Client: The target is a DUF7674 family protein from Lactococcus taiwanensis: MINYDNANYVLINKFPKMREIYLEDEDYYEDLPYLFYESEFTPYIMKLIDTNSITQLKEVFEFIEKLLEMGDERLRTLVGVSVVESLFFENKFMENFEELSKLMGKHTLMEFHQCTDFKNRIENEQKK

The starting antibody Fv, numbered sequentially along each chain, is: VH: QVQLVQSGAEVQKPGASVKVSCKASGYTYTSLYINWVRQATGQGLEWMGWMILDNGATGYAQKFQGRVTLTRNTSISTAYMELTSLRSEDTAVYYCATPDSERLLRIQPFSYWGQGTLVTVSS VL: DIQLTQSPSSLSASVGDSVTITCRASQGISIFLAWYQQRPGKVPEVLIYAADLLQSGVPSRFSGSGSGTDFTLTISSLQPEDVATYYCQKRSVSLDTFGQGTRLEIK

In silico complex, binder last:
């Protein structure tokens, strides 16, 4: 079962690089999935973008979609904040969004849409 | 308008624990993101951790991992910060603070702050 | 992990001066930086977020700039009520950090 309580283990079972990092400092990341996803998984995704690693990016976005679709509410919050929002405010990521969005499922696209809605609201408030 | 009201000042001995409450009101969100920040007299601000009031998800600063526990009682919209194994260096004003957002966003600042709770740890 | 270093640690300036406070991150933090003002005896209040966005209700003499590792807060036309300690903050879900503060005095 995929949920918040096993979020770190689901991630490290899927991605060998994440497992390597986790096991080097297991006590540091244990019970802190926000820390692990934000500080290690999201930078890993950005590195894949920097190296144009399309096959690995497909696996990443399939994994993200699975977490958002099948996870509990706490896991969806984790992914939405530590991964989706973090990526949304990375210029390098958003410059490639049109192409990257073709790798995303509907739950992932919905999370990015929420970030767009927030950005539009802020821009309207600044024009006042 | 969001308001955060904290429990009153505490005096504790070294080795004891303290539990500070933060009651939230005036919000229209389905979830509220309560952060805890402390400030020793004449010193800077130090972030301790955060909790999502609705679902109880938490994150802790590394320095406080193992000594701080964040909990909540959703029926009264109240967050709690418990700090254990107190030392004189833990003497500080403890604040709760929250972004003005219905979801946790890294870009949002801490727009609302509680009034602070002085915790004094002395022999 | 990511440290924020503010410069200067304190400064003294006259009413009407323009002052600049810097915040340097030990690693890149994109635009996830906020600035706070804490007047004596008061709780902190946000001035700037997302590096350069002015919080509603904050006077336009406050401005922010920067991205990545180097950020600045500028106060143009300093006023007597600007006596405070100013903090930068890295906004993160799991690793929020405050700078050590910059104390501003009016001479």
């Amino acid at each position: 079962m995929i949920n918040y309580d096993n979020a770190n283990y689901v991630l490290i079972n899927k991605f060998p690089k994440m497992r390597e990092i986790y096991l080097e400092d297991e006590d540091y990341y244990e019970d802190l999935p926000y820390l692990f996803y934000e500080s290690e998984f999201t930078p890993y995704i950005m590195k894949l973008i920097d190296t144009n690693s399309i096959t690995q990016l497909k696996e990443v976005f399939e994994f993200i979609e699975k977490l958002l679709e099948m996870g509990d509410e706490r896991l969806r919050t984790l992914v939405g904040v530590s991964v989706v929002e973090s990526l949304f405010f990375e210029n390098k990521f958003m410059e490639n969004f049109e192409e990257l969005s073709k790798l995303m499922g509907k739950h992932t696209l919905m999370e990015f849409h929420q970030c767009t809605d927030f950005k539009n609201r802020i821009e309207n408030e600044q024009k006042k | 308008q969001v308001q955060l009201v904290q429990s009153g000042a505490e005096v504790q001995k070294p080795g004891a624990s303290v539990k500070v409450s933060c009651k939230a009101s005036g919000y229209t969100y389905t979830s509220l993101y309560i952060n805890w920040v402390r400030q020793a007299t004449g010193q800077g601000l130090e972030w301790m951790g955060w909790m999502i009031l609705d679902n109880g998800a938490t994150g802790y600063a590394q320095k406080f991992q193992g000594r701080v526990t964040l909990t909540r009682n959703t029926s009264i919209s109240t967050a709690y910060m418990e700090l254990t194994s107190l030392r004189s260096e833990d003497t500080a004003v403890y604040y709760c603070a929250t972004p003005d957002s219905e979801r946790l966003l890294r870009i949002q600042p801490f727009s609302y702050w509680g009034q602070g709770t002085l915790v004094t740890v002395s022999s | 992990d990511i440290q924020l270093t503010q410069s200067p640690s304190s400064l003294s300036a006259s009413v009407g001066d323009s002052v600049t406070i810097t915040c340097r991150a030990s690693q890149g933090i994109s635009i996830f930086l906020a600035w706070y003002q804490q007047r004596p005896g008061k709780v902190p209040e946000v001035l700037i977020y997302a590096a350069d966005l002015l919080q509603s209700g904050v006077p336009s003499r406050f401005s922010g700039s920067g991205s990545g590792t180097d950020f600045t807060l500028t106060i143009s036309s300093l006023q007597p009520e600007d006596v405070a300690t100013y903090y930068c903050q890295k906004r993160s879900v799991s690793l929020d950090t405050f700078g050590q503060g910059t104390r501003l005095e009016i001479k």

Consultant: Every structure and binding effect discussed here is computed rather than measured.

Client: VH Ala57→Asp/VL Tyr49→Val: good idea or bad idea for binding?

Consultant: Bad idea; predicted binding drops sharply. Originally, VH Ala57 grazes target Arg74, and framework residue VL Tyr49 rests against target Ile122. Valine may be too short to reach, but this design has no reliable pose, and either mutation could be responsible. The starting design remains the template.

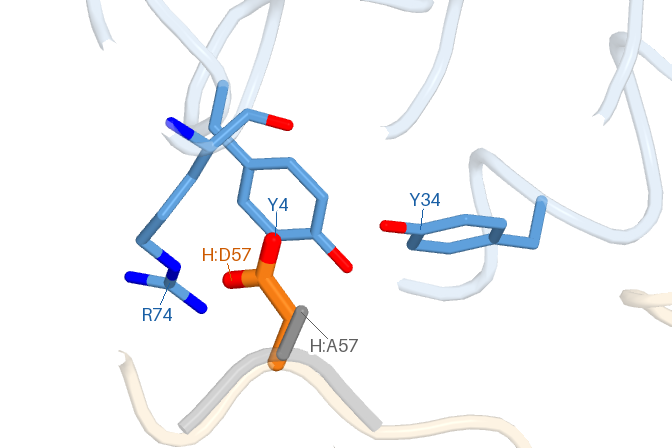
VH Ala57→Asp is overlaid on the earlier pose near target Tyr4, Tyr34 and Arg74, with the old side chain gray, the new orange and the target blue. Throughout, dashed lines are the polar contacts of just the one model drawn; a bond that most other predictions lack is treated as absent in the text.

Client: Is VH Leu105→Phe/VL Ser94→Arg likely to hurt the interaction?

Consultant: Yes, it is predicted to hurt. In the template, VH Leu105 in CDR-H3 meets target Glu85 and Phe118, while VL Ser94 in CDR-L3 meets target Tyr34 and Leu35. The larger replacements may crowd these sites, though no dependable pose shows this.

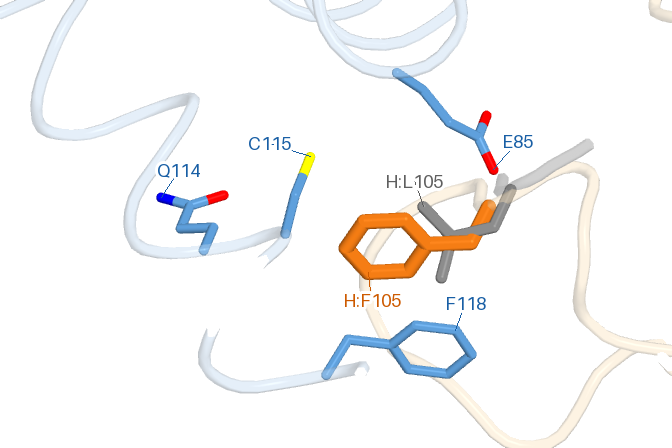
VH Leu105→Phe is shown with target Glu85, Gln114, Cys115 and Phe118.

Client: Consider VH Gly56→Asn/VH Gln108→Asn/VL Ser92→Pro. Does it raise, lower or preserve binding?

Consultant: It roughly preserves predicted binding, so the template stays. VH Asn56 now brushes target Arg74, VH 108 trades packing on target Phe118 for a light touch on Ile122, and VL 92 loses its hydrogen bond to target Glu38. Rearranged CDR-H3 contacts with target Glu85 may compensate.

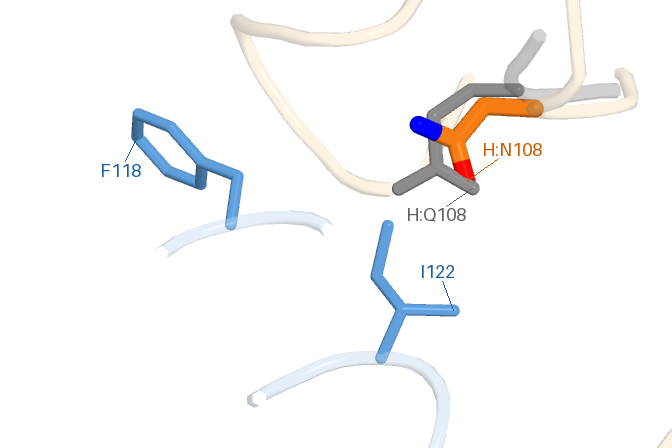
VH Gln108→Asn is shown with target Phe118 and Ile122.

Client: VH Tyr29→Phe: good idea or bad?

Consultant: Neither, really. Predicted binding holds steady, and the mutation is not kept. This CDR-H1 position makes no lasting target contact with or without its hydroxyl.

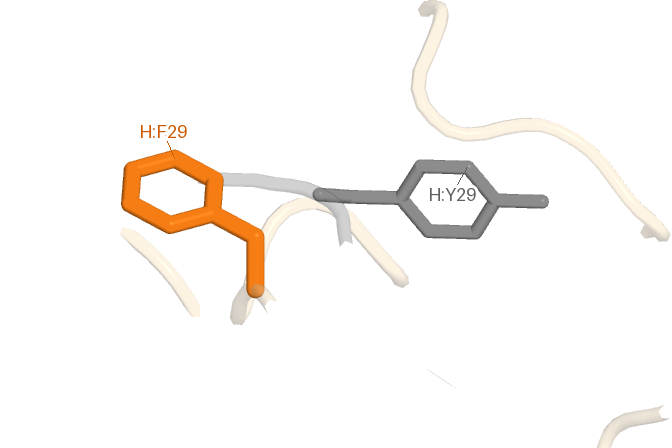
VH Tyr29→Phe is shown with no target residue nearby.

Client: Would VL Ser94→Val hurt the interaction?

Consultant: Yes, modelled binding weakens, and no convincing pose emerges. Serine lies against target Tyr34 and Leu35, so I infer that branched, nonpolar valine fits poorly or that the hydroxyl matters.

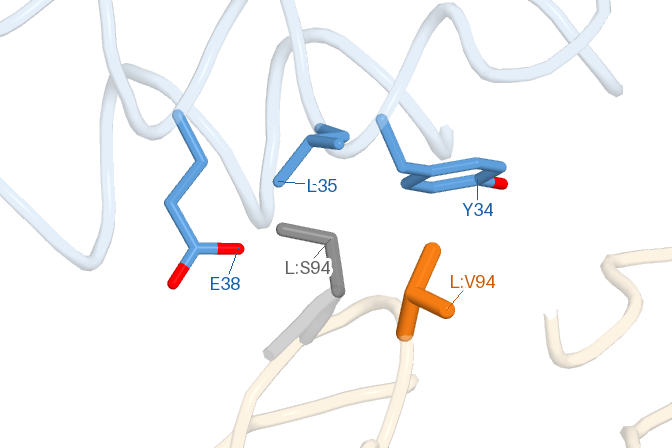
VL Ser94→Val is shown with target Tyr34, Leu35 and Glu38.

Client: Consider VL Phe32→Thr/VL Ser94→Asp. What happens to binding?

Consultant: It is predicted to fall. The pose is uncertain, but threonine removes the CDR-L1 ring that covers target Phe89, and aspartate could be repelled by target Glu38. Arginine, valine and aspartate at VL 94 all appear in poorer designs, suggesting a preference for small, neutral serine.

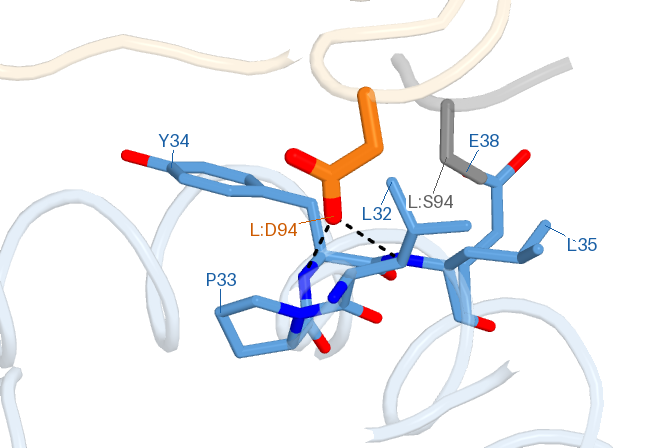
VL Ser94→Asp is shown with target Tyr34, Leu35 and Glu38.

Client: Is VL Val93→Leu a good idea or a bad one?

Consultant: Good idea; predicted affinity rises, and this becomes the template. Both side chains sit against target Tyr34 and Val81, and the longer leucine may fill that hydrophobic patch better. CDR-H3 contacts also shift: target Glu85 gains a salt bridge from VH Arg103 and takes a backbone hydrogen bond from VH Leu104 instead of VH Arg106.

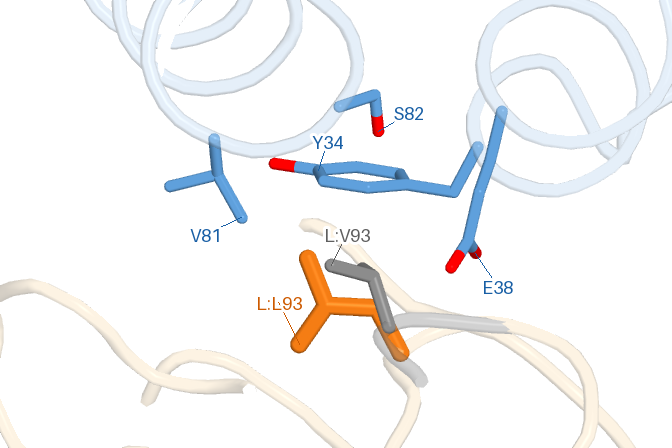
VL Val93→Leu is shown with target Tyr34, Glu38, Val81 and Ser82.

Client: Is VH Trp50→Tyr/VH Leu104→Ala/VH Arg106→Leu likely to hurt?

Consultant: Yes, severely, according to the prediction. In the template, VH Trp50 leans on target Tyr34, and VH Leu104 nestles among target Phe88, Phe89, Cys115 and Phe118. VH Arg106 forms a salt bridge with target Glu38 and a hydrogen bond with Ser86. Lost bulk and charge probably matter, but there is no trustworthy pose and the effects cannot be separated.

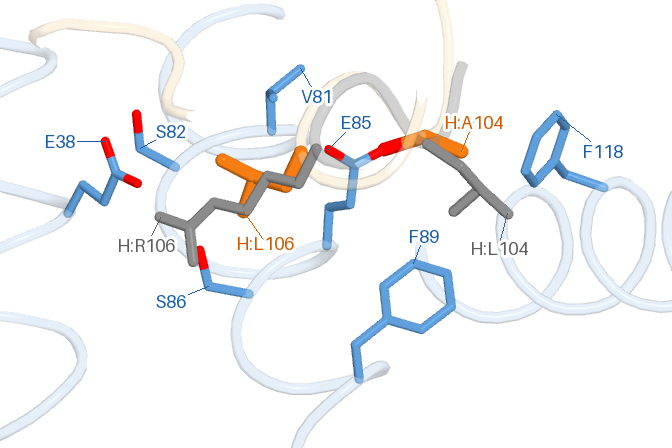
VH Leu104→Ala/VH Arg106→Leu is shown with target Glu38, Glu85, Ser86, Phe89 and Phe118.

Client: Consider VH Asn55→Asp/VL Leu54→His/VL Leu93→Pro. Does it raise, lower or preserve binding?

Consultant: It raises predicted binding, and all three enter the template. VH Asp55 in CDR-H2 retains the backbone hydrogen bond to target Arg74 and adds a complementary charge. VL 54 in CDR-L2 goes from grazing target Gln126 to bonding with it through the backbone. VL Pro93 keeps target Val81 but exchanges Tyr34 for Glu38. No single mutation can take the credit.

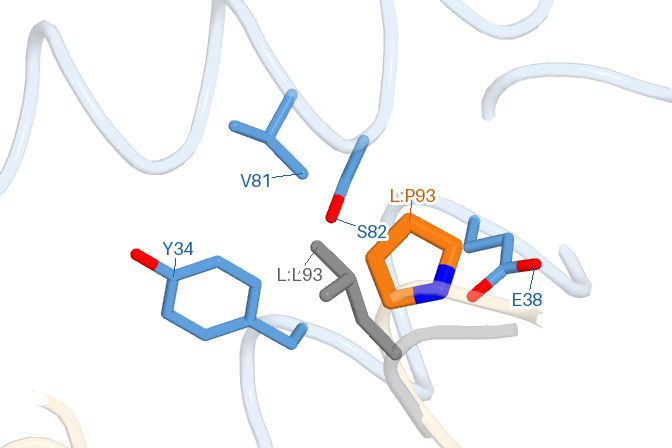
VL Leu93→Pro is shown with target Tyr34, Glu38, Val81 and Ser82.

Client: VH Tyr33→Ser/VH Ser101→Thr: good idea or bad?

Consultant: Neither; computed binding is about level, and the template stays. VH 33 gives up only glancing contacts with target Tyr34, Thr77 and Val81, while VH Thr101 meets target Phe118 as serine does.

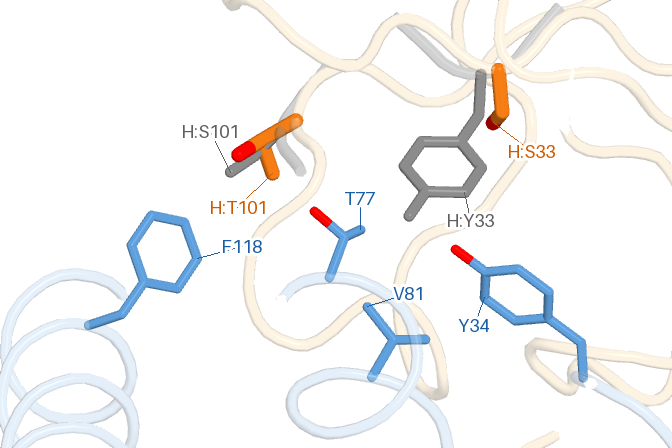
VH Tyr33→Ser/VH Ser101→Thr is shown with target Tyr34, Thr77, Val81 and Phe118.

Client: Would VH Tyr33→Gly/VH Ala57→Asp/VL Leu95→Thr hurt?

Consultant: Yes, the predicted loss is large. VH Asp57 gains packing with target Tyr4 and a salt bridge to Arg74. However, VL 95 lets go of target Leu35, VH 33 loses its faint contacts, and VH Ser101 leaves target Phe118. Lost hydrophobic packing or a looser CDR-H1 may explain it, though both designs containing VH Asp57 fare badly.

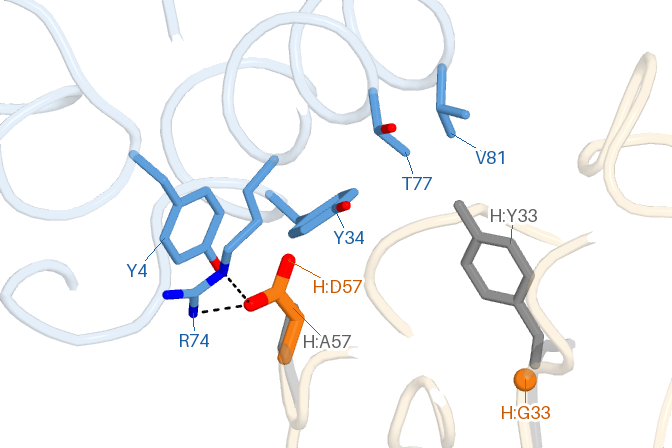
VH Tyr33→Gly/VH Ala57→Asp is shown with target Tyr4, Tyr34, Arg74, Thr77 and Val81.

Client: Consider VL Ser30→Asn/VL Leu53→Tyr. How does binding respond?

Consultant: It is predicted to rise, and both join the template. VL Asn30 hydrogen-bonds to the backbone of target Phe89, where the previous template's serine has no stable contact. VL Tyr53 keeps target Gln126 and also reaches Ile122. The extra reach of either side chain may help.

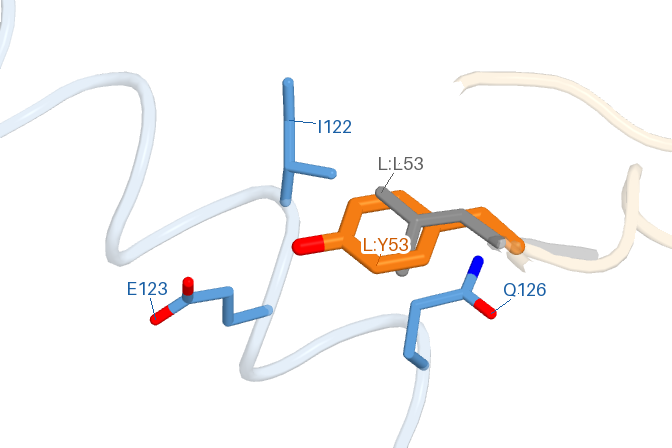
VL Leu53→Tyr is shown with target Ile122, Glu123 and Gln126.

Client: VH Leu32→Ile/VL Asp96→Asn: good idea or bad?

Consultant: Good idea; predicted affinity rises, and both are kept. Neither position steadily touches the target before or after, so direct contacts do not explain it. Elsewhere, framework residues VH Tyr60 and Gln65 settle against target Leu32, and VH Gln65 bonds to the backbone of target Tyr28, while CDR-H3 sheds some packing. Removing a negative charge might suit this acidic surface.

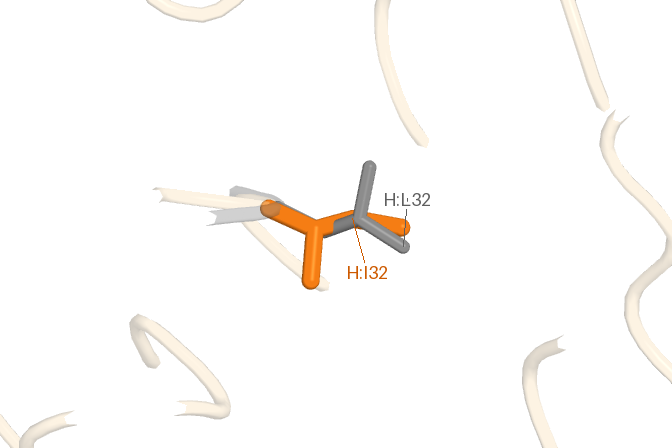
VH Leu32→Ile is shown with no target residue nearby.

Client: Is VL Tyr53→His/VL Pro93→Lys likely to hurt?

Consultant: Yes, modelled binding falls steeply. VL His53 retains tyrosine's hydrogen bond to target Glu123 but loses Ile122. VL Lys93 puts a charged side chain against target Tyr34 and Val81, probably a poor match for that hydrophobic patch. Some of the new framework contacts also disappear.

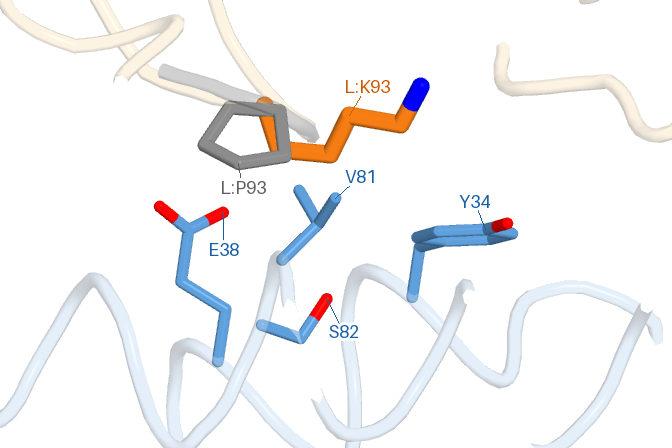
VL Pro93→Lys is shown with target Tyr34, Glu38, Val81 and Ser82.

Client: Consider VH Arg106→Ala/VH Ile107→Gly/VL Tyr53→Phe. Does it raise, lower or preserve binding?

Consultant: It greatly lowers predicted binding. VH 106 loses its salt bridges to target Glu38 and Glu85 and its hydrogen bonds to Val81 and Ser86. VH Gly107 only skims target Phe89, whereas isoleucine covers Phe89 and Ile122. VL Phe53, lacking the hydroxyl, loses the bond to target Glu123 and also leaves Ile122. Each loss may contribute.

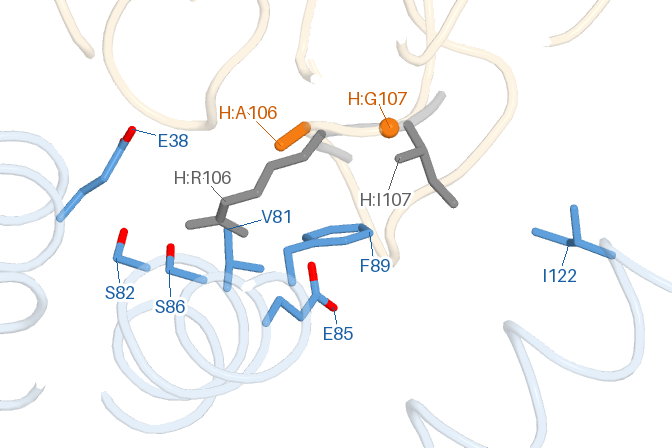
VH Arg106→Ala/VH Ile107→Gly is shown with target Glu38, Glu85, Ser86, Phe89 and Ile122.

Client: VH Leu105→Phe/VL Pro93→Arg: good idea or bad?

Consultant: Bad idea; computed binding drops sharply. VH Phe105 gains packing with target Val81 and a backbone hydrogen bond to Glu85, but VL Arg93 leaves target Val81 and merely brushes Tyr34 and Glu38. VH Tyr60 and Gln65 disengage too. Together with the lysine design, this suggests VL 93 dislikes long, charged side chains, although neither is tested alone.

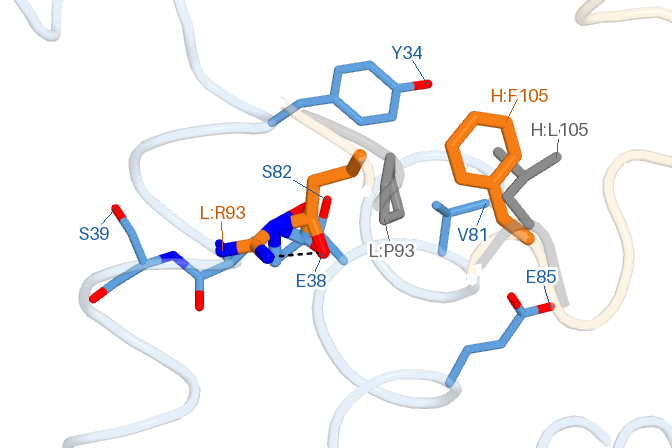
VH Leu105→Phe/VL Pro93→Arg is shown with target Tyr34, Glu38, Val81 and Glu85.

Client: Would VH Asp55→Glu/VH Arg103→Ser/VL Tyr53→Asn hurt?

Consultant: Yes, it is expected to hurt badly. VH Ser103 still touches target Phe118 but forfeits salt bridges to Glu85 and Glu111 and a hydrogen bond to Gln114. VH Glu55 bonds to target Thr77 instead of Arg74 and approaches Glu73, which may repel it. The shorter VL Asn53 loses steady contact altogether.

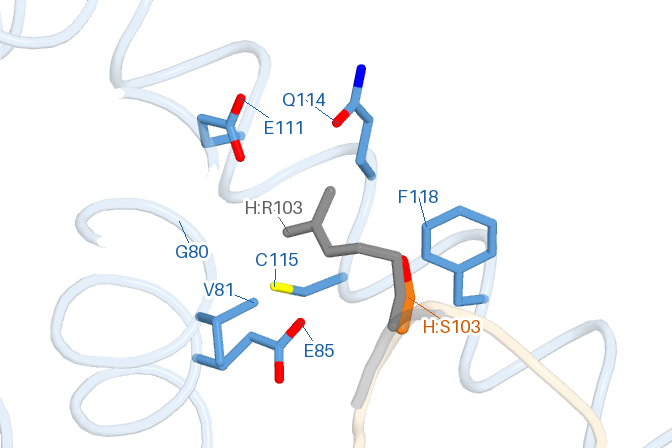
VH Arg103→Ser is shown with target Glu85, Glu111, Gln114 and Phe118.

Client: Which design comes out best overall?

Consultant: The one carrying VH Leu32→Ile/VH Asn55→Asp/VL Ser30→Asn/VL Leu53→Tyr/VL Leu54→His/VL Val93→Pro/VL Asp96→Asn. It is predicted to bind far better than the starting design, with a confidently modelled interface: VH: QVQLVQSGAEVQKPGASVKVSCKASGYTYTSIYINWVRQATGQGLEWMGWMILDDGATGYAQKFQGRVTLTRNTSISTAYMELTSLRSEDTAVYYCATPDSERLLRIQPFSYWGQGTLVTVSS VL: DIQLTQSPSSLSASVGDSVTITCRASQGINIFLAWYQQRPGKVPEVLIYAADYHQSGVPSRFSGSGSGTDFTLTISSLQPEDVATYYCQKRSPSLNTFGQGTRLEIK

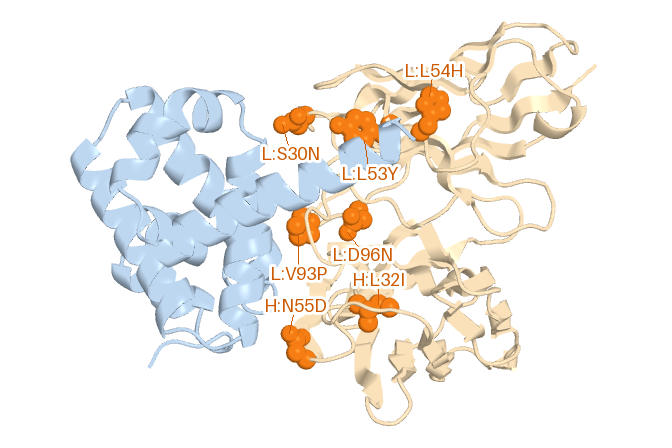
The final complex shows the target in pale blue, the binder in pale orange and the mutated side chains as orange spheres.

Client: What does this target want from a binder?

Consultant: The predictions favor a CDR-H3 combining positive charge with hydrophobic bulk. Arginines at VH 103 and 106 engage target Glu38, Glu85 and Glu111, while VH Leu104 and Ile107 cover the helical surface around target Phe89, Phe118 and Ile122.

Around that core, they favor aromatic rings: VH Trp50 on target Tyr34, VL Phe32 on target Phe89, and VL Tyr53 on target Ile122 and Glu123. VH Asp55 and VL Asn30 supply hydrogen bonds. In CDR-L3, they favor nonpolar leucine or proline at VL 93, small serine at VL 94 to bond with target Glu38, and leucine at VL 95 against target Leu35.

They argue against trimming the core side chains, placing lysine or arginine at VL 93, enlarging VL Ser94, or extending an acid toward target Glu73. Most of these preferences are inferred from combined mutations, so the evidence for any one position is tentative.